Engineer: Which surface of the target does this binder cover? The target is Mitochondrial division protein 1 from Pezizomycotina, possibly one domain of it.

Target sequence: MRAVTSTLEGHTDGVRAVAFSPDGKLVASASDDSTVRLWEAETGAHRSTLEGHTDWVSAVAFSPDGKLVASASDDSTVRLWEAETGAHRSTLEGHTDWVSAVAFSPDGKLVASASRDSTVRLWEAETGAHRSTLEGHTDWVSAVAFSPDGKLAETGAHRSTLEGHTGRVSAVAFSPDGKLVQTNHVPLPSHIFVKDQWISIGQQRLIWLPPEYRPTCSAVNKQMVCLGHSSGRTSLFKLDVL

Starting 73-residue minibinder: MSRERTITVTVPKNPTREQLIAAVLAKIPEEDRAEVERILREMPMDEPGRKYFLGGGIFMYWDKTIITIIIQR

Modelled complex:
């Protein structure tokens, strides 16, 4: 197994979230320095700095067509940006506490945001218009995702979409076959993933990561792994798993 | 220009951590030695045959008596 790495420098505080664009050509990193940065995945080259948030940026996501970036911040807003130019598109206001998560619907028409105000809000991606507020949670909503058919899933005390869970669920995702996975950690065993201090595939540990490079967040796209670090650095690995 | 260098070094069979550190540090740029030494002191010694990221674009593959160091810019 061969690996190529790039270090993406520029953030001045910890990286809290990273994401690949759908085509794998861009990486977005969200930081406690109140910015999102966009990088070219293949070269590691810096593309743009998305400025405007006034507090930590906790989450970032690309629209399905790769044209938009959504960022969620402790400033209680979601911001939408053009991925190509970095231009600010809209500010989604309405949450009354930190926004912890953001996701696009599969058709790209909706954005969902989850907040410590115990709500999920839905917004129209094109216009930024607020569409609805989902209430009924008794605690912070920390994750949100859309199914492939566009149905919303979220975590909270009122939500019990996965039977048998007794603890707080901090991650929500859909498997490739469209089933909801709502648990603290559910790595897909046939994918490259990051767990503990290892980049792995299936049951095989591939690369040991030293403690200083233990990620605070990670993302995987095909054979590429992106790690965000508390230092403000972002590490990008391209794995050749011949 | 982005370049990759591959350097091999021979170590004793079942080397001590100090023997491993000395062998690796001798082959890497001086500016990387402090960070790499700190990382090698945390590295598990009971999993040879694995790849280890040493920071700064430096990887190590250790198989028995051969250490392969890969340095990327």
């Amino acid at each position: 197994m061969r690996a190529v790495t790039s270090t993406l420098e520029g953030h001045t505080d910890g990286v809290r979230a990273v994401a690949f664009s759908p085509d794998g050509k861009l990486v977005a990193s969200a930081s406690d320095d109140s910015t999102v940065r966009l990088w070219e995945a293949e070269t590691g080259a810096h593309r743009s700095t998305l400025e405007g948030h006034t507090d930590w940026v906790s989450a970032v996501a690309f629209s399905p067509d790769g044209k938009l970036v959504a960022s969620a911040s402790d400033d209680s807003t979601v911001r939408l940006w053009e991925a190509e130019t970095g231009a600010h598109r809209s500010t989604l206001e309405g949450h009354t506490d930190w926004v912890s998560a953001v996701a696009f619907s599969p058709d790209g028409k909706l954005v969902a945001s989850a907040s410590r105000d115990s709500t999920v809000r839905l917004w129209e991606a094109e216009t930024g218009a607020h569409r609805s507020t989902l209430e009924g949670h008794t605690d912070w909503v920390s994750a949100v995702a859309f199914s492939p058919d566009g149905k919303l899933a979220e975590t909270g005390a009122h939500r019990s979409t996965l039977e048998g869970h007794t603890g707080r669920v901090s991650a929500v995702a859909f498997s490739p076959d469209g089933k909801l996975v709502q648990t603290n950690h559910v790595p897909l065993p046939s994918h490259i993933f990051v767990k503990d201090q290892w980049i792995s595939i299936g049951q095989q540990r591939l690369i040991w990561l030293p403690p200083e490079y233990r990620p605070t967040c990670s993302a995987v796209n095909k054979q590429m792994v992106c790690l965000g670090h508390s230092s403000g650095r972002t590490s990008l690995f391209k794995l050749d798993v011949l | 220009m982005s370049r990759e260098r591959t350097i091999t070094v021979t170590v004793p069979k079942n080397p001590t951590r100090e023997q491993l550190i000395a062998a690796v540090l001798a082959k890497i740029p001086e500016e990387d030695r402090a960070e790499v030494e700190r990382i090698l002191r945390e590295m598990p010694m009971d999993e040879p045959g694995r790849k280890y990221f040493l920071g700064g674009g430096i990887f190590m593959y250790w198989d028995k008596t051969i250490i392969t160091i890969i340095i990327q810019r």

Analyst: It covers the target's N-terminal strand, the strand carrying Arg205 to Trp208, and the following loop. The binder's second strand pairs with the backbone of target Trp208, and its second helix lies against that loop. All structures and outcomes here are computed, with no experimental measurements.

Engineer: Binder Glu47, in a loop, touches target Trp198 and forms a salt bridge with Arg205. Does E47R gain or lose affinity?

Analyst: It loses predicted affinity, so the starting design remains the incumbent, our best so far. The mutant has no reliable placement, but reversing the charge probably turns attraction to target Arg205 into repulsion.

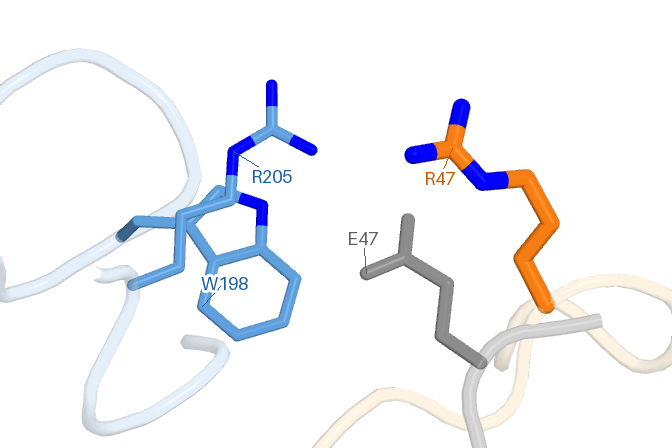
E47R beside target Trp198 and Arg205, with the old side chain gray, the new one orange and target residues blue. Each close-up shows one of several predicted models, with close polar atoms joined by dashes; the discussion ignores those that don't recur across predictions.

Engineer: Binder Phe59, on the third strand, rests against target Ala3, Thr5, Ile207 and Phe237. Can F59Y be regarded as beneficial?

Analyst: No, it is predicted to be detrimental. Its binding geometry is uncertain, though this largely nonpolar patch may have neither room nor a partner for the added hydroxyl.

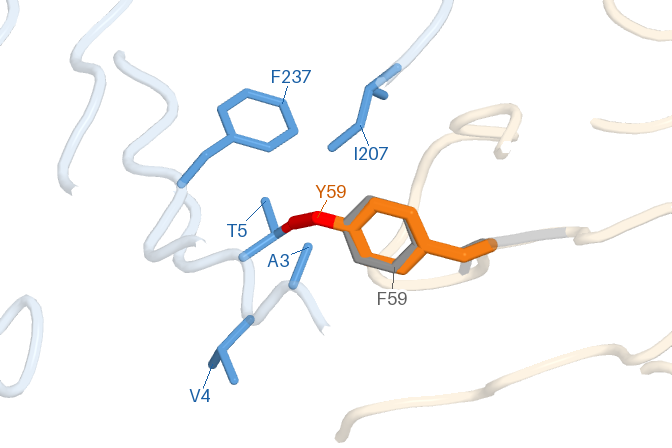
F59Y with target Ala3, Thr5, Ile207 and Phe237.

Engineer: Binder Gly56, in a loop, grazes target Tyr213. How's binding affected by G56W?

Analyst: Negatively, in the prediction. No dependable arrangement emerges, but a large, rigid indole may be hard to accommodate here.

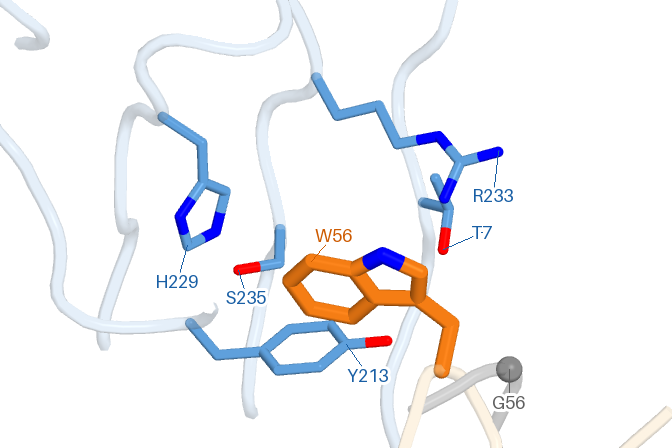
G56W near target Thr7, Tyr213 and Arg233.

Engineer: Binder Arg50, on the second strand, touches target Trp198 and hydrogen-bonds to the Arg205 backbone. Binder Tyr61, on the third, has no steady target contact. Does R50K+Y61H gain or lose affinity?

Analyst: It gains predicted affinity and becomes the incumbent. Lys50 keeps both interactions and also lies against target Arg205, while His61 makes no lasting contact. Lysine may fit more snugly, but neither mutation can be credited alone.

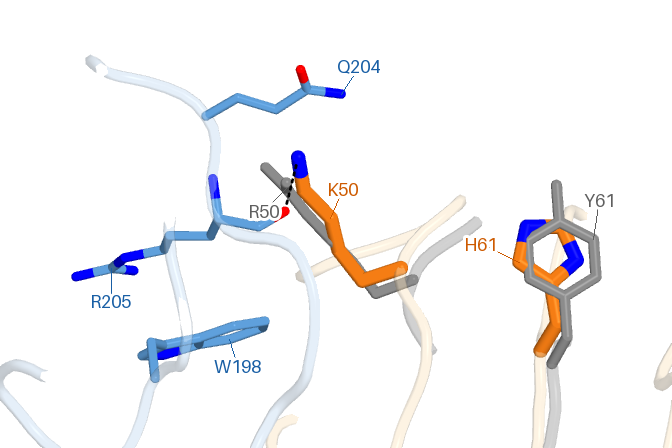
R50K+Y61H with target Trp198, Gln204 and Arg205.

Engineer: Binder Lys51, on the second strand, touches target Met1 and Ile207, hydrogen-bonds to the Met1 backbone, and pairs backbones with Leu206 and Trp208. Is K51A beneficial?

Analyst: No, it is predicted to be inconsequential, so the incumbent stays. Ala51 loses target Met1 but retains the strand pairing and Ile207 contact, suggesting that the backbone does most of the work.

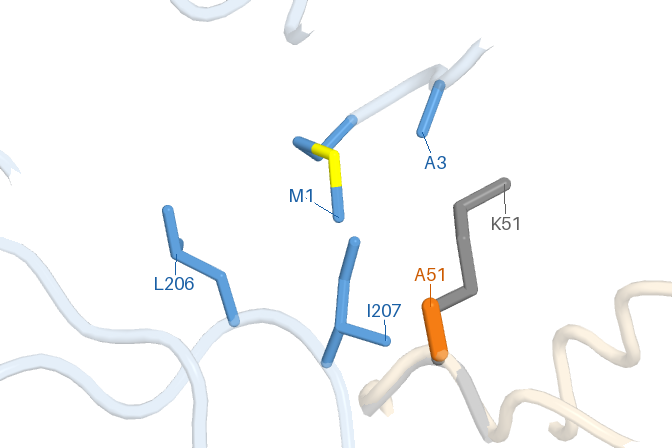
K51A with target Met1, Ala3, Leu206 and Ile207.

Engineer: Binder Phe59 still covers target Ala3, Thr5, Ile207 and Phe237. How's binding affected by F59V?

Analyst: Positively, as modelled, and the mutation is kept. Val59 touches only target Thr5. Binder Glu35 now leans on target Tyr213 and binder Lys51 on target Arg2, while binder Gln72 loses its hydrogen bonds and binder Glu42 approaches the like-charged target Glu212. These contacts don't readily explain the gain; valine's preference for strands may contribute.

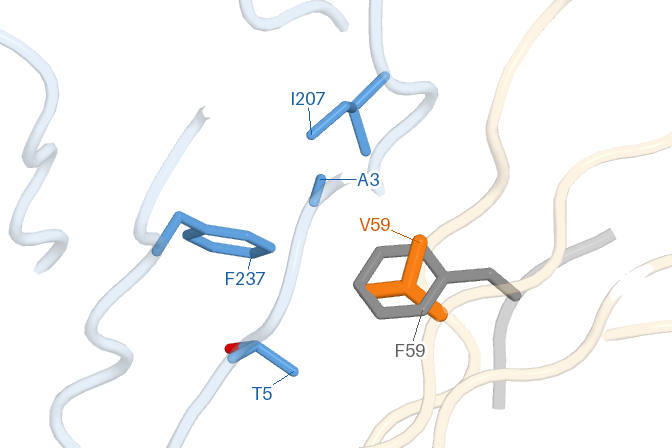
F59V with target Ala3, Thr5, Ile207 and Phe237.

Engineer: Binder Gln72, on the fourth strand, now rests against target Val4. Does Q72N gain or lose affinity?

Analyst: It gains computed affinity and is carried forward. Asn72 keeps that contact and hydrogen-bonds to target Ser6 and the Thr5 backbone. The shorter side chain probably positions its amide better along the target strand.

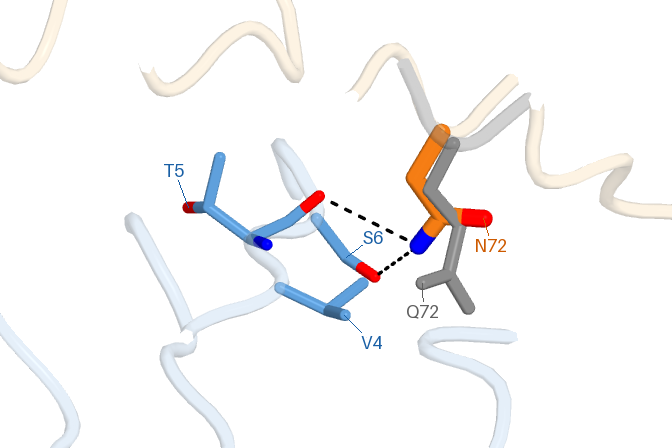
Q72N beside target Val4, Thr5 and Ser6.

Engineer: Binder Gly56 lightly brushes target Thr7 and Tyr213. Does G56M help engagement?

Analyst: No, predicted binding is about the same, and glycine stays. Met56 only skims those residues and target Glu9 and Arg233, while binder Glu35 loses a salt bridge to that arginine. Flexible methionine may find room where tryptophan cannot, without gaining a grip.

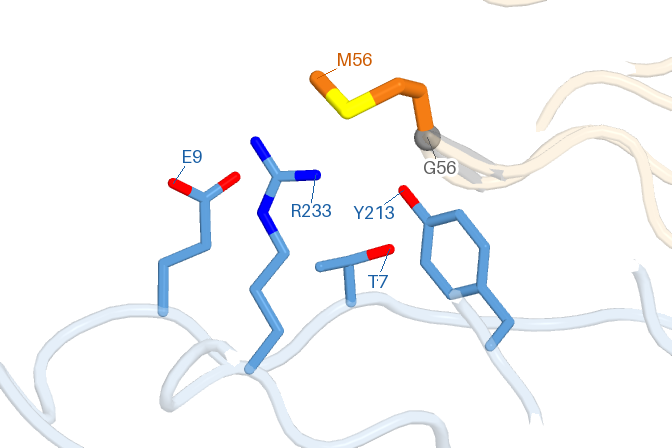
G56M near target Thr7, Glu9, Tyr213 and Arg233.

Engineer: Binder Lys50 lies against target Trp198 and Arg205, hydrogen-bonding to the latter's backbone. How's binding affected by K50P?

Analyst: Very negatively, by prediction, so lysine stays. The complex cannot be modelled with confidence. Proline lacks a backbone NH and restricts the chain's angles, so it probably distorts the strand that pairs with the target.

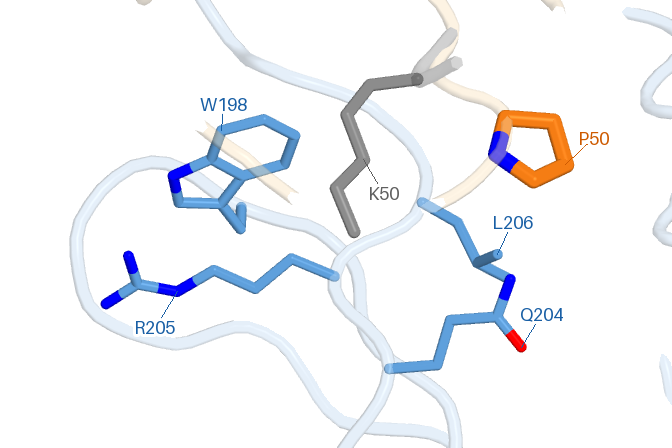
K50P with target Trp198, Arg205 and Leu206.

Engineer: Binder Gly57, in a loop, hydrogen-bonds through its backbone to target Thr7. Does G57F gain or lose affinity?

Analyst: Neither; predicted affinity is conserved, and the incumbent stands. Phe57 merely grazes target Thr5 and Thr7. The backbone of binder Gly56 takes over the hydrogen bond, which may compensate.

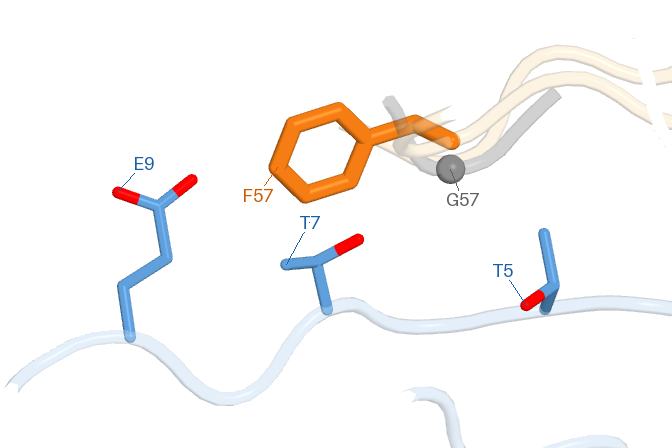
G57F near target Thr5, Thr7 and Glu9.

Engineer: Binder Pro44, in the loop after the second helix, sits against target Trp208. Can P44F be regarded as beneficial?

Analyst: No, it is predicted to be highly detrimental and is dropped. Its contacts are uncertain. Proline probably both shapes the loop and fits compactly against the indole, which phenylalanine may fail to reproduce.

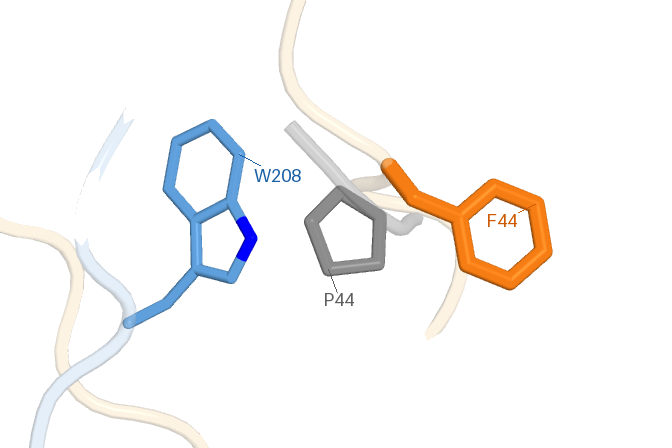
P44F laid onto the earlier design's pose, beside target Trp208.

Engineer: Binder Phe53, on the second strand, nestles among target Thr5, Leu209, Pro210, Tyr213, Ser235 and Phe237, and pairs backbones with Trp208. How's binding affected by F53W?

Analyst: Predicted binding falls sharply, so phenylalanine stays. No trustworthy pose results. The pocket seems sized for a single ring, and a larger one could also strain the adjacent strand pairing.

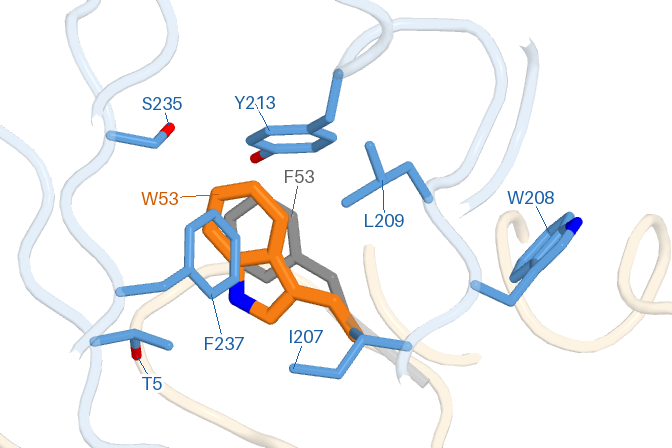
F53W among target Thr5, Leu209, Tyr213, Ser235 and Phe237.

Engineer: Back at binder Pro44, against target Trp208, does P44L gain or lose affinity?

Analyst: It loses a great deal of predicted affinity and is discarded. This mutant cannot be placed reliably either. Hydrophobicity alone apparently cannot replace proline's shape and rigidity.

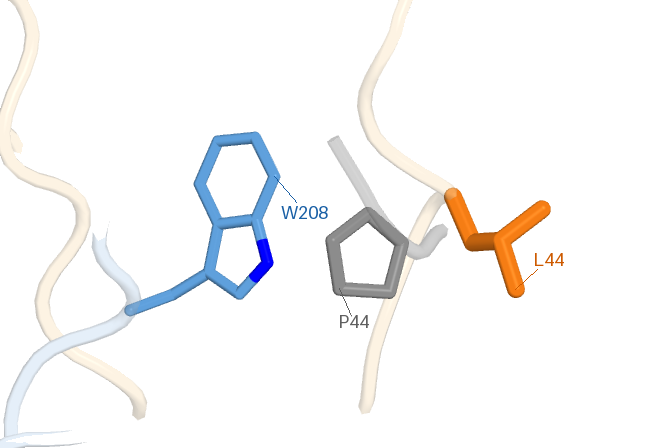
P44L laid onto the earlier design's pose, beside target Trp208.

Engineer: Binder Ile39, on the second helix, contacts target Trp208 and Pro210. Is I39V beneficial?

Analyst: No, it is computed to be detrimental, and isoleucine stays. Val39 reaches both residues, but binder Glu35 now sits near the like-charged target Glu212. That repulsion, looser packing or valine's lower helix preference could be responsible.

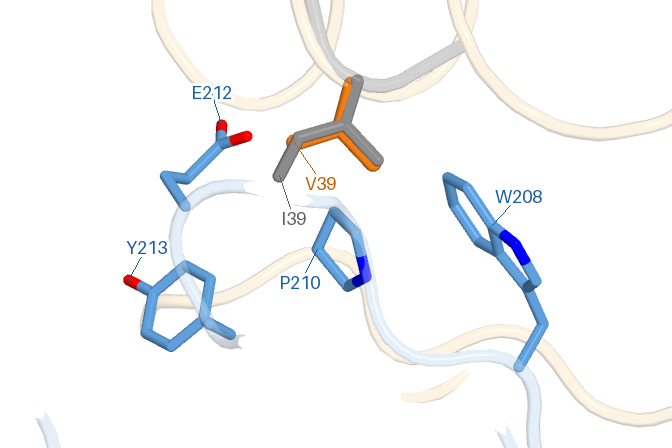
I39V with target Trp208, Pro210 and Glu212.

Engineer: Binder Lys51 now touches target Arg2, Ala3 and Ile207, still hydrogen-bonding to the backbones of Met1, Leu206 and Trp208. How's binding affected by K51A in this incumbent?

Analyst: Positively, according to the prediction, and it is kept. Ala51 preserves the strand pairing and target Ile207 contact. Binder His61 now touches target Ala3 and hydrogen-bonds to its backbone, and binder Ile70 meets target Arg2, although binder Glu35 loses its salt bridge to target Arg233. With Val59 and Asn72 in the binder, trimming lysine may let the target's N-terminus settle closer. A neutral mutation can become useful once its surroundings change.

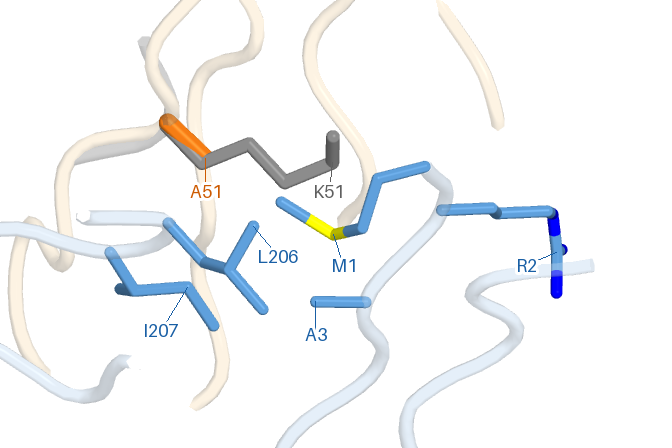
K51A with target Met1, Arg2, Ala3 and Ile207.

Engineer: Binder Glu42, on the second helix, touches target Pro211 near the like-charged Glu212. Binder Ile70, on the fourth strand, touches target Arg2. Does E42L+I70K gain or lose affinity?

Analyst: It loses predicted affinity, and neither is kept. Leu42 retains target Pro211 without the repulsion, but Lys70 only brushes target Arg2, Ala3 and Val4, and binder Glu4 loses its salt bridge to that arginine. Positive charge there may outweigh any relief, though the two effects cannot be separated.

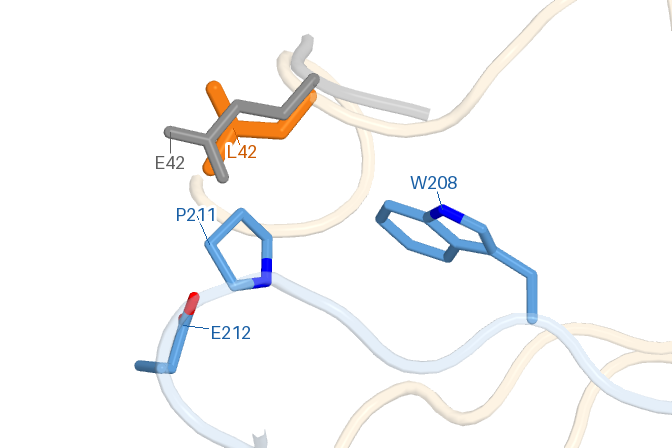
E42L with target Trp208, Pro211 and Glu212.

Engineer: Binder Lys50 still contacts target Trp198 and Arg205, with its hydrogen bond intact. Can K50Y be regarded as beneficial?

Analyst: No, its modelled effect is negligible, so lysine remains. Tyr50 spreads onto target Leu206 and Trp208 as well, but the hydrogen bond goes, and binder Glu47 loses target Trp198 and its Arg205 salt bridge. Gains and losses plausibly cancel.

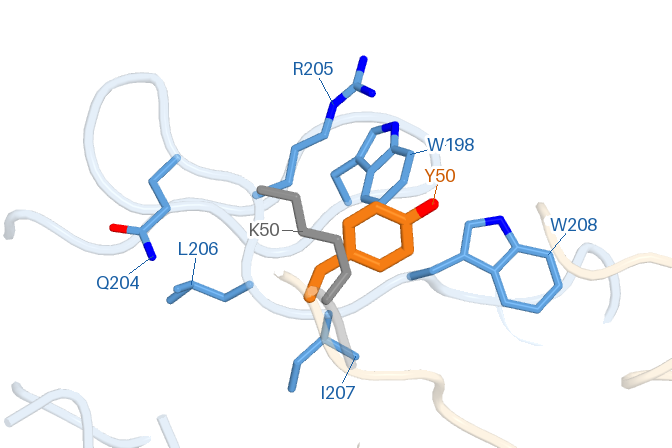
K50Y with target Trp198, Arg205, Leu206 and Trp208.

Engineer: With binder Pro44 resting on target Trp208, how's binding affected by P44Q?

Analyst: Negatively, as computed, so proline stays. Gln44 holds no steady target contact, although binder Ile70 picks up target Val4. A flexible polar chain probably supplies neither proline's fit nor its loop constraint.

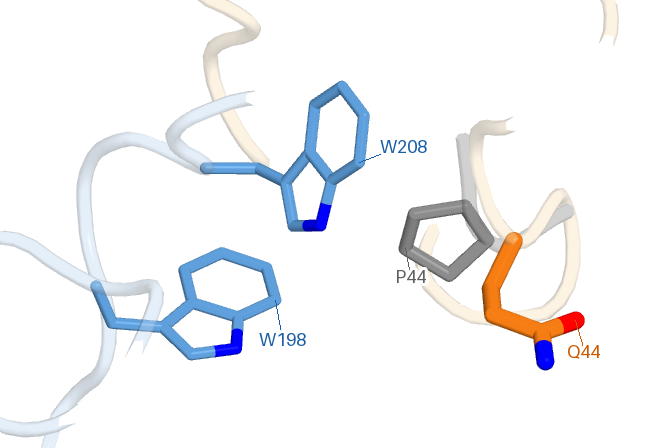
P44Q near target Trp198 and Trp208.

Engineer: Which design is best overall?

Analyst: The one carrying R50K+K51A+F59V+Y61H+Q72N. It is predicted to bind far better than the start, with a confidently modelled interface.

Its sequence: MSRERTITVTVPKNPTREQLIAAVLAKIPEEDRAEVERILREMPMDEPGKAYFLGGGIVMHWDKTIITIIINR

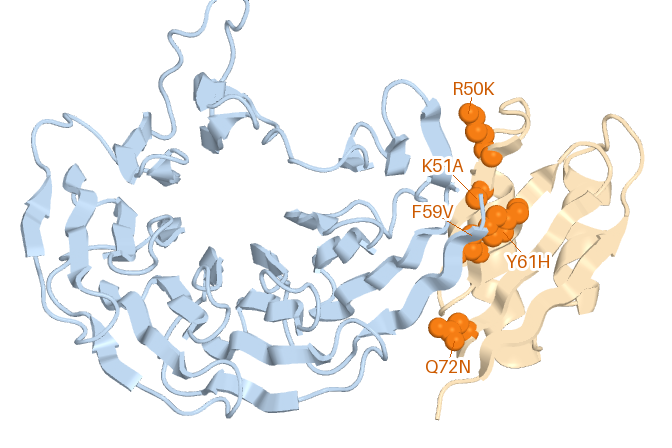
The final complex, with the target pale blue, the binder pale orange and side chains that differ from the start as orange spheres.

Engineer: What does this target want from a binder?

Analyst: The predictions favor an undistorted strand paired with target Leu206 and Trp208, supported by closely fitting nonpolar side chains: binder Phe53 in its pocket, and Ile39 and Pro44 against target Trp208. Acidic binder residues at 4 and 47 complement target Arg2 and Arg205, while binder position 50 accepts lysine or tyrosine.

Near the target's N-terminal strand, they favor compact binder residues: valine at 59, a hydrogen-bonding asparagine at 72 and, with those present, alanine at 51, alongside His61 and Ile70.

They disfavor replacing binder Pro44, shortening Ile39, or introducing arginine at 47, proline at 50, tryptophan at 53 or 56, or tyrosine at 59. Added bulk at binder positions 56 and 57 brings no predicted gain.